Fitting a minibinder to a four helix bundle protein from the Parcubacteria group

A helical surface that mixes greasy side chains with charged ones poses an awkward chemical problem. A binder has to cover the nonpolar parts without stranding the charges away from water. That was the task on this four helix bundle protein from the Parcubacteria group, where the sequence used may be one domain of a larger protein.

Target sequence: MFRFEELDIWRLSVDYGKGCYAIASEFPKHELFALGSQLRRASLSISNNIAEGSVGSSANFKKYINTAIGSVLETVNILNFAYEIGYINLDIKKEKYNQAELLIKKMRSFANSLD

Starting binder, 81 residues: MTEKEKELEKAMDELYEVLDEIEEEDLEDEEISEARKENAKDFLEELSNFAKAVDKAPDPEYAIDFVLAVVEAEKEILEKQ

Folding the sequences together gives this model.
């Protein structure tokens, strides 16, 4: 199996999640256990699903990677909403969108290689 | 148990202690306080599940460093109120 590719998508998912976590920490206090909590949880789930899936069969790993992609899309949705209501600026939104797009592309490529 | 694994376990215990303090301290609005506690519990459970999966991670030392950073950040958030 391609251990370098596993490490690459996992490290990218952790790096992406760290960025989202930091953004959530800057939301207004009333969001701490609302929108902020949702973003922090989704951010952690990305790398957790990759780690969890890495120990099973290729078919099982593919399922976990698809779940991780879903978590990335959840963070994108939360970040888009945060931008619309003024919690983050456009530069931050664009930066995270580009990171998410790259991460999803790599995840899909890796999942396809598990066939 | 490695030194890093012991450090992670201690950090998780400390975070649960902070949550317990929040659960014991009533805020002026009990309904808001309970919502805060429930959300914090859900997040800590997700983090605990990730911490338990550290040995499954492709780079366990990096995974431990990540969880430690998250625990420290969450402690700061919870202590700020």
């Amino acid at each position: 199996m391609f251990r370098f590719e596993e490490l690459d998508i996992w490290r990218l998912s952790v790096d992406y999640g760290k960025g989202c976590y930091a953004i959530a920490s800057e939301f207004p206090k009333h969001e701490l256990f609302a929108l902020g909590s949702q973003l922090r949880r989704a951010s952690l789930s990305i790398s957790n699903n990759i780690a969890e899936g890495s120990v099973g069969s290729s078919a099982n790993f593919k399922k976990y990677i698809n779940t991780a992609i879903g978590s990335v899309l959840e963070t994108v949705n939360i970040l888009n909403f945060a931008y619309e209501i003024g919690y983050i600026n456009l530069d931050i939104k664009k930066e995270k969108y580009n990171q998410a797009e790259l991460l999803i592309k790599k995840m899909r490529s890796f999942a396809n290689s598990l066939d | 148990m490695t030194e890093k694994e012991k450090e992670l376990e201690k950090a998780m215990d400390e975070l649960y202690e902070v949550l317990d303090e929040i659960e014991e301290e009533d805020l002026e609005d009990e309904e808001i306080s309970e919502a805060r506690k429930e959300n914090a519990k859900d997040f800590l459970e997700e983090l605990s599940n990730f911490a338990k999966a550290v040995d499954k991670a492709p780079d366990p030392e990096y995974a431990i460093d990540f969880v430690l950073a998250v625990v420290e950040a969450e402690k700061e958030i919870l202590e700020k109120q």

Every binding outcome here is a computational prediction based on a modeled interface, and the structures too were computed rather than measured. Each candidate carried one swap in the binder and was compared with the baseline, the best design up to that point. The starting binder had no reliable placement on the target, so it had no contacts to describe.

The first candidate was F50L, which traded an aromatic ring in the binder's second helix for a smaller branched side chain. One would expect this variant to bind about as well as the baseline. Its placement remained uncertain, and the baseline stood.

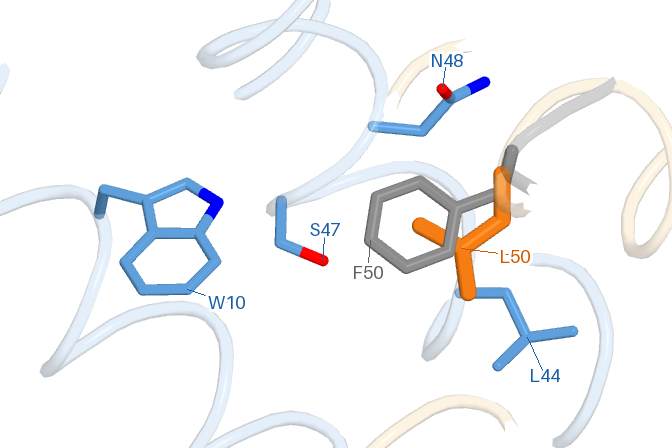
F50L near target W10, L44, S47 and N48, with the old side chain gray, the new one orange and target residues blue. Dashes in these pictures mark polar contacts in a single prediction; the description keeps to bonds found in a majority of the models.

L47I, in the same helix, moved the side chain's branch point closer to the backbone. It was predicted to be neutral for binding. Again no dependable arrangement emerged, and the leucine stayed.

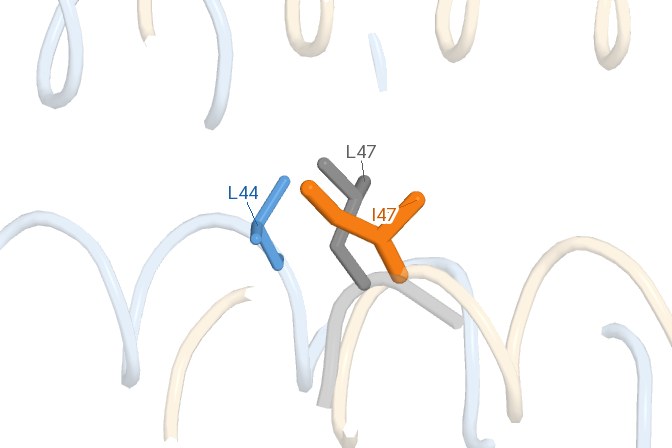
L47I beside target L44.

P58N replaced a proline in the loop between the second and third helices. With it, the binder was predicted to bind less readily. There were no trustworthy contacts to explain this, though losing proline's ring may have loosened the loop.

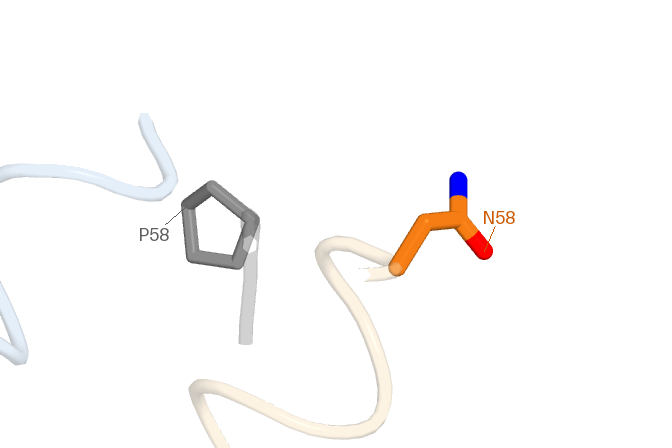
P58N, with the old binder laid onto the new pose and no target residue near enough to draw.

K80R exchanged one positive side chain for another at the end of the third helix. Adding it should make no real difference to binding, by the prediction. The complex was still poorly defined, and the swap was dropped.

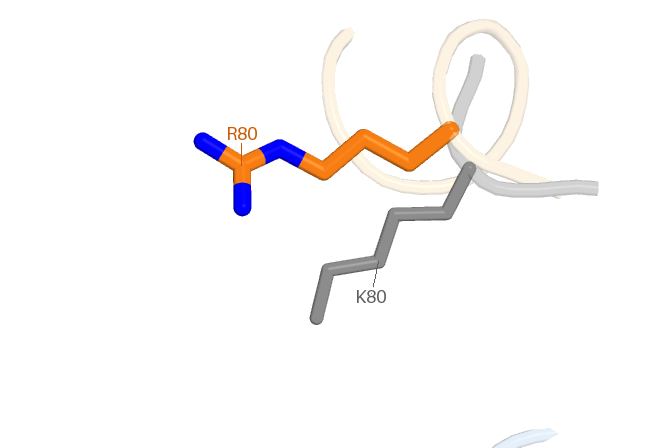
K80R, with the old binder laid onto the new pose and no target residue in range.

P60N removed the proline at the start of the third helix. One would expect this variant to bind more weakly than the baseline. Its position on the target was unresolved, but proline often suits a helix's first turn, so the cost may have been structural.

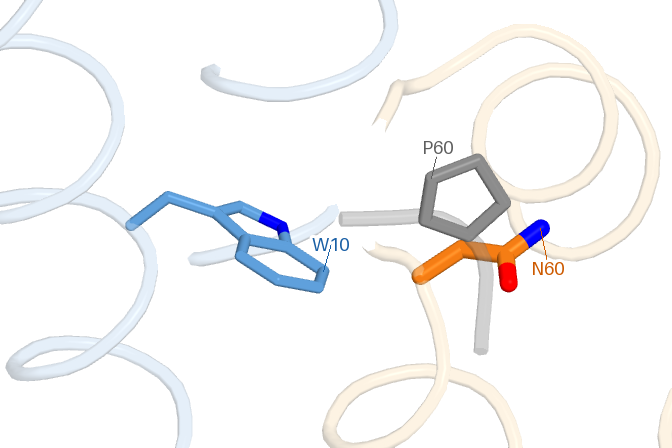
P60N near target W10.

A63V added bulk a turn further along that helix. It was predicted to be unfavorable for binding. No credible placement appeared, so valine's poorer fit to helices was only a possible explanation.

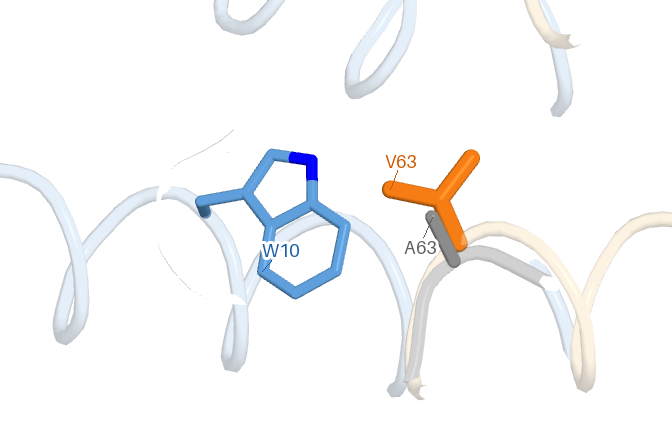
A63V near target W10.

D55E lengthened an acidic side chain near the end of the second helix. The binder was now predicted to bind more readily, and this became the baseline. The complex was defined well enough to show contacts, yet binder E55 made no lasting one itself. Glutamate favors helices more than aspartate does, so it may have steadied the binder's own shape.

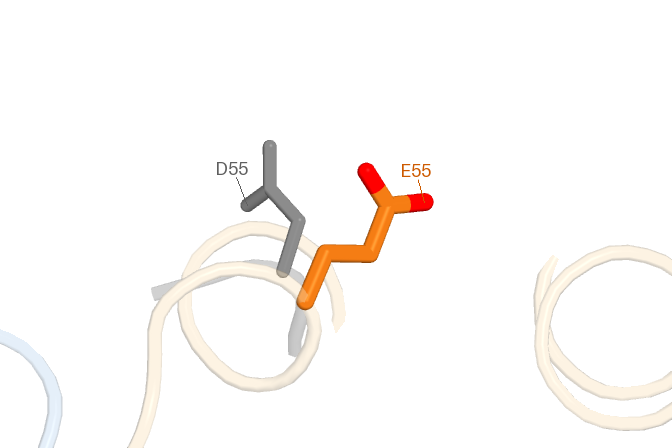
D55E, with no target residue close enough to draw.

K56I changed the neighboring lysine, which rested against target V55. Adding it should make binding much weaker, according to the model. The binder lost its defined placement. A nonpolar neighbor evidently did not guarantee a home for isoleucine, perhaps because lysine's reach or charge was needed.

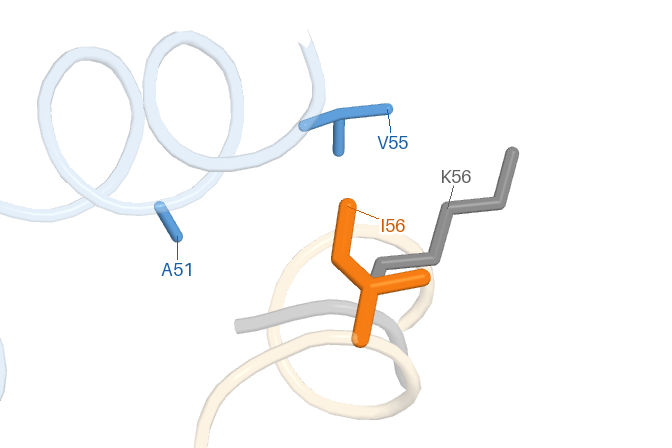
K56I beside target A51 and V55.

I77A shortened a side chain late in the third helix that touched target L32 and F33. One would expect this variant to bind far more weakly. It could no longer be positioned reliably, plausibly because a methyl group could not fill the space against that nonpolar pair.

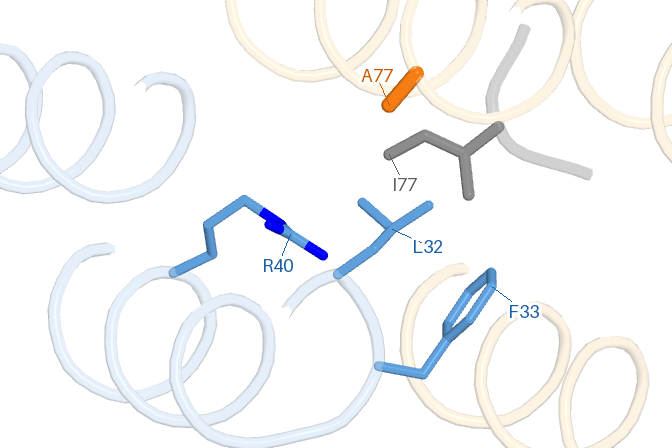
I77A with target L32, F33 and R40.

F66Q put an amide in place of a third-helix ring that lay across target V14, G17, K18, Y21 and L44. It was predicted to be strongly unfavorable for binding. No convincing complex remained. The ring had covered a broad, largely nonpolar patch, which glutamine was probably too polar and slender to cover.

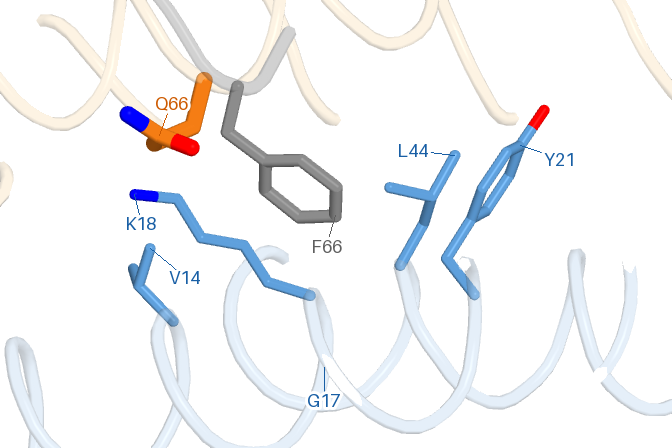
F66Q laid onto the earlier design's pose, among target V14, G17, K18, Y21 and L44.

I77Y put a large aromatic side chain where isoleucine met target L32 and F33. This binder was predicted to bind much less readily, and its placement became uncertain. Together with the alanine result, that suggested a spot suited to a medium-sized aliphatic group.

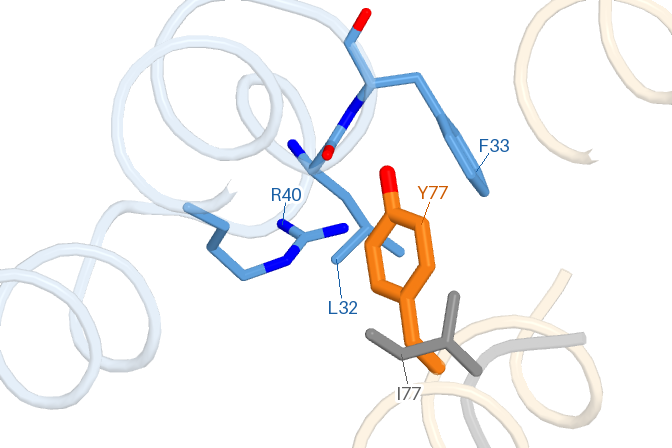
I77Y laid onto the earlier design's pose, with target L32, F33 and R40.

P58M returned to the loop proline, which now sat against target F2, E6, L7, W10 and S54 and hydrogen bonded to W10 through its backbone. Adding methionine there would be expected to weaken binding greatly. The model no longer settled on a pose. Since both polar and nonpolar replacements had fared worse, proline's compact, rigid shape was probably what counted.

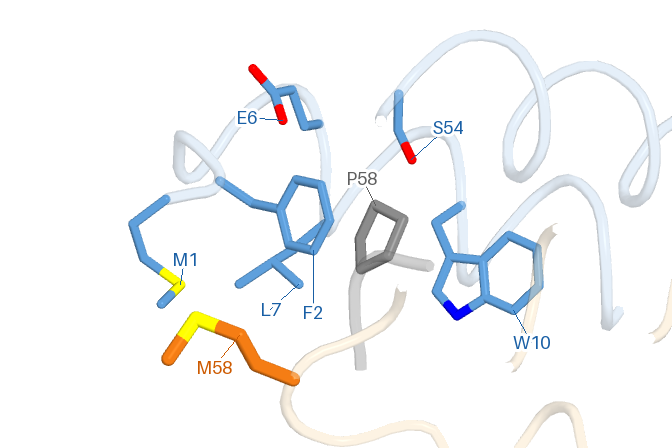
P58M laid onto the earlier design's pose, near target F2, E6, L7, W10 and S54.

Y62F removed the hydroxyl from a third-helix tyrosine that touched target R11, V14 and D15 and hydrogen bonded to D15. One would expect this variant to bind far more weakly. Its position on the target became doubtful. The likely trouble was a purely nonpolar ring next to a carboxylate it could not bond to.

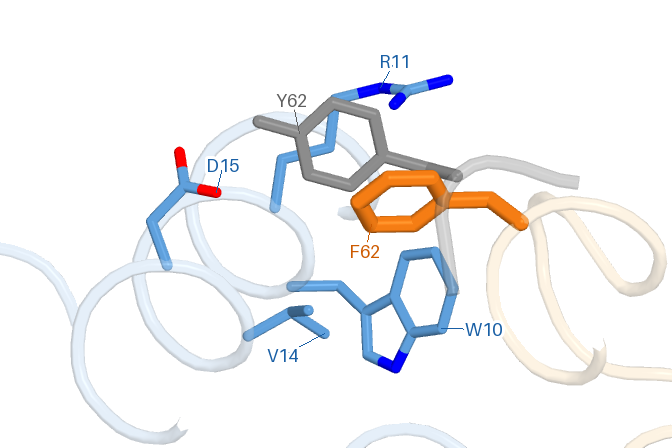
Y62F with target W10, R11, V14 and D15.

F43L shrank a second-helix side chain that lay against target R40, R41 and L44. It was predicted to be strongly favorable for binding and became the baseline. The leucine kept R40 and R41 but no longer reached L44. Binder E46 gained contact with target R41 and L44, and binder N39 hydrogen bonded to the backbone of target F33. Meanwhile, binder P58 lost its backbone bond to target W10, and binder F66 its contact with target G17. The smaller side chain may have let the second helix seat better.

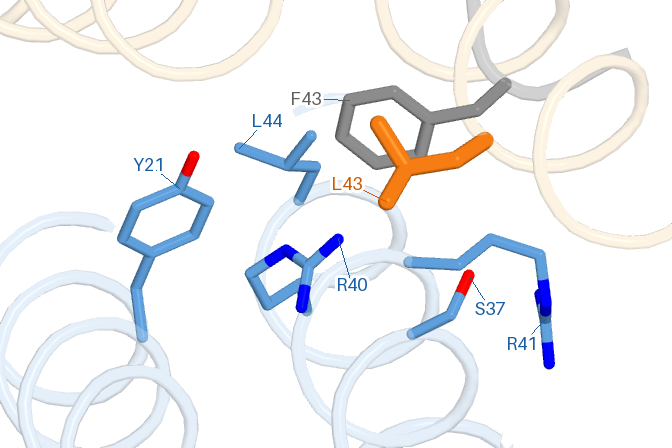
F43L with target Y21, S37, R40, R41 and L44.

S48K changed a second-helix serine that had no consistent contact with the target. The binder was now predicted to bind much more readily, and the swap was carried forward. The lysine made no lasting contact either. Elsewhere, binder I32 met target F33, binder R36 hydrogen bonded to the backbone of target H30, and the backbone of binder E46 bonded to target N48. Binder F50 drew away from target W10, S47 and N48. The benefit looked indirect, possibly from a steadier helix or an added positive charge on an acidic binder.

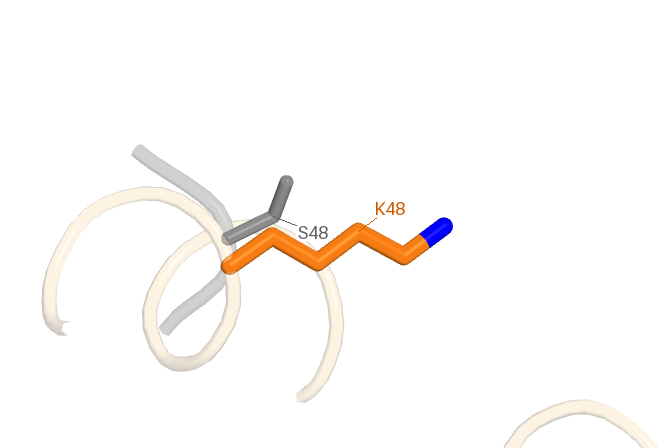
S48K, with no target residue close enough to draw.

Y62H offered a smaller polar ring in place of the tyrosine, which still touched target R11, V14 and D15 and bonded to D15. Adding it would be expected to leave binding about the same. Histidine touched R11 and V14, kept the hydrogen bond to D15 and added one to the backbone of R11. A compact ring able to donate a hydrogen bond seemed sufficient, but the baseline kept its tyrosine.

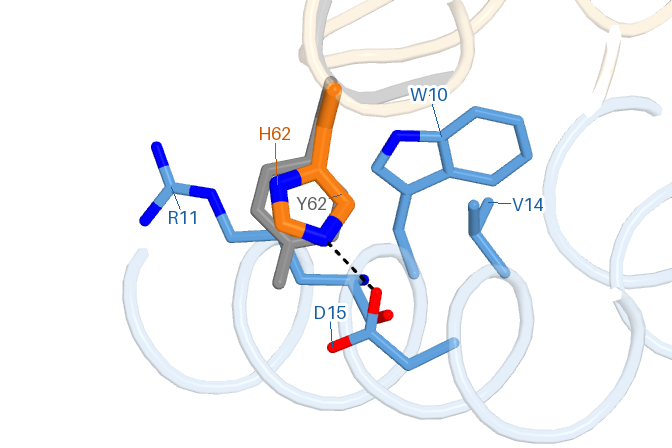
Y62H with target W10, R11, V14 and D15.

D59N neutralized a loop aspartate that formed a salt bridge with target R11 and a backbone hydrogen bond to target W10. One would expect this variant to bind about as tightly as the baseline, and it was not kept. Asparagine retained the backbone bond and touched target L7, but the salt bridge was gone. Binder Y62 gained target W10 while losing V14 and its bond to D15, and binder E46 lost its salt bridge to target R41. These polar links could apparently be traded for other contacts.

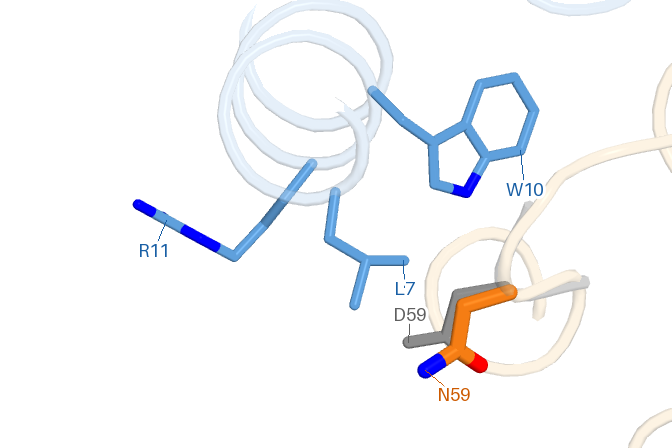
D59N with target L7, W10 and R11.

E46Q neutralized a second-helix glutamate that touched target R41, L44 and S45, paired with the charge of R41, and hydrogen bonded to target N48 through both side chain and backbone. It was predicted to be strongly unfavorable for binding, and no reliable complex was left. Glutamine is nearly the same shape, which pointed to the carboxylate. The previous candidate had tolerated losing the R41 salt bridge, though, so that pairing alone probably was not the explanation.

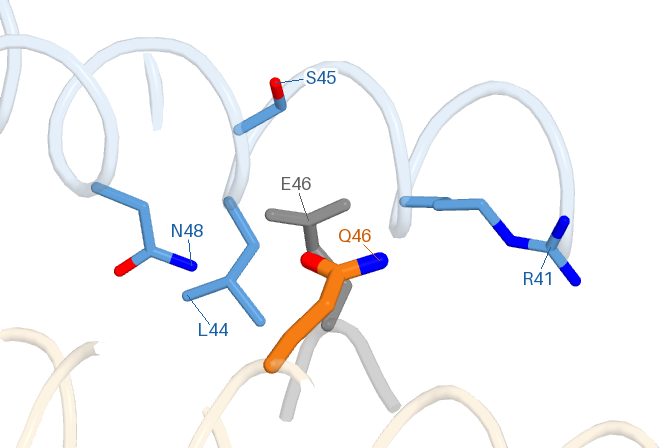
E46Q with target R41, L44, S45 and N48.

Y62W enlarged the ring that sat against target R11, V14 and D15 and bonded to D15. With it, the binder was predicted to bind much less readily. Tryptophan touched target W10, R11 and V14 but missed D15. Binder E74 and Q81 gained contact with target Y21 and F33, respectively. However, binder R36 lost its bond to target H30, binder E46 its salt bridge to target R41, and binder A53 its contact with target N48. The bulkier ring probably shifted the whole binder and left its own NH poorly placed.

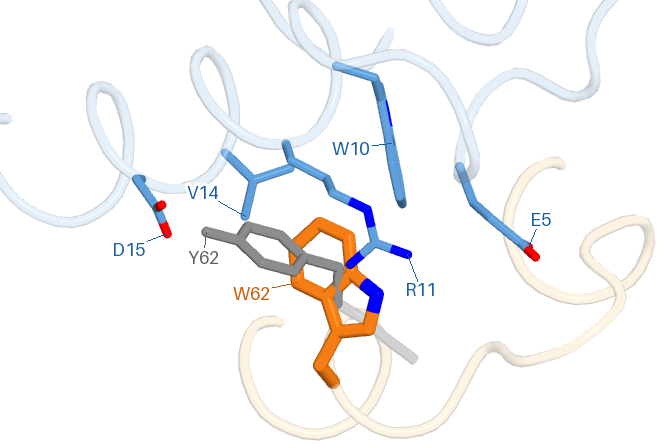
Y62W with target E5, W10, R11, V14 and D15.

The best design overall was D55E+F43L+S48K. It was predicted to bind far better than the starting binder, with a well-defined interface.

Final binder: MTEKEKELEKAMDELYEVLDEIEEEDLEDEEISEARKENAKDLLEELKNFAKAVEKAPDPEYAIDFVLAVVEAEKEILEKQ

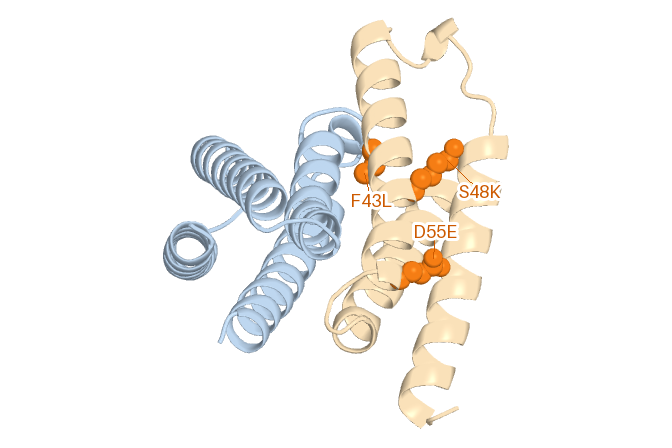
The final complex, with the target pale blue, the binder pale orange and the side chains changed from the start as orange spheres.

For this target, the predictions favored a binder that laid its second and third helices, and the loop between them, along a mixed surface. The nonpolar anchors were phenylalanine at binder position 66 over target V14, Y21 and L44, isoleucine at 77 by target L32, and proline at 58 against target W10. Beside target R40 and R41, leucine at binder position 43 did much better than phenylalanine.

Among the binder's polar positions, the predictions favored glutamate at 46, facing target R41 and N48, and lysine at 56, which in the final model touched target A51 and V55 and paired with E52. Position 62 suited tyrosine or histidine, rings that could hydrogen bond to target D15, while the charge at 59 was dispensable. Glutamate at 55 and lysine at 48 helped without steady target contacts, so positions off the interface deserved attention too.

The binder changes to avoid, on these predictions, were replacing either proline, shrinking or enlarging 77, making 66 polar, neutralizing 46, and putting isoleucine at 56, valine at 63, or phenylalanine or tryptophan at 62.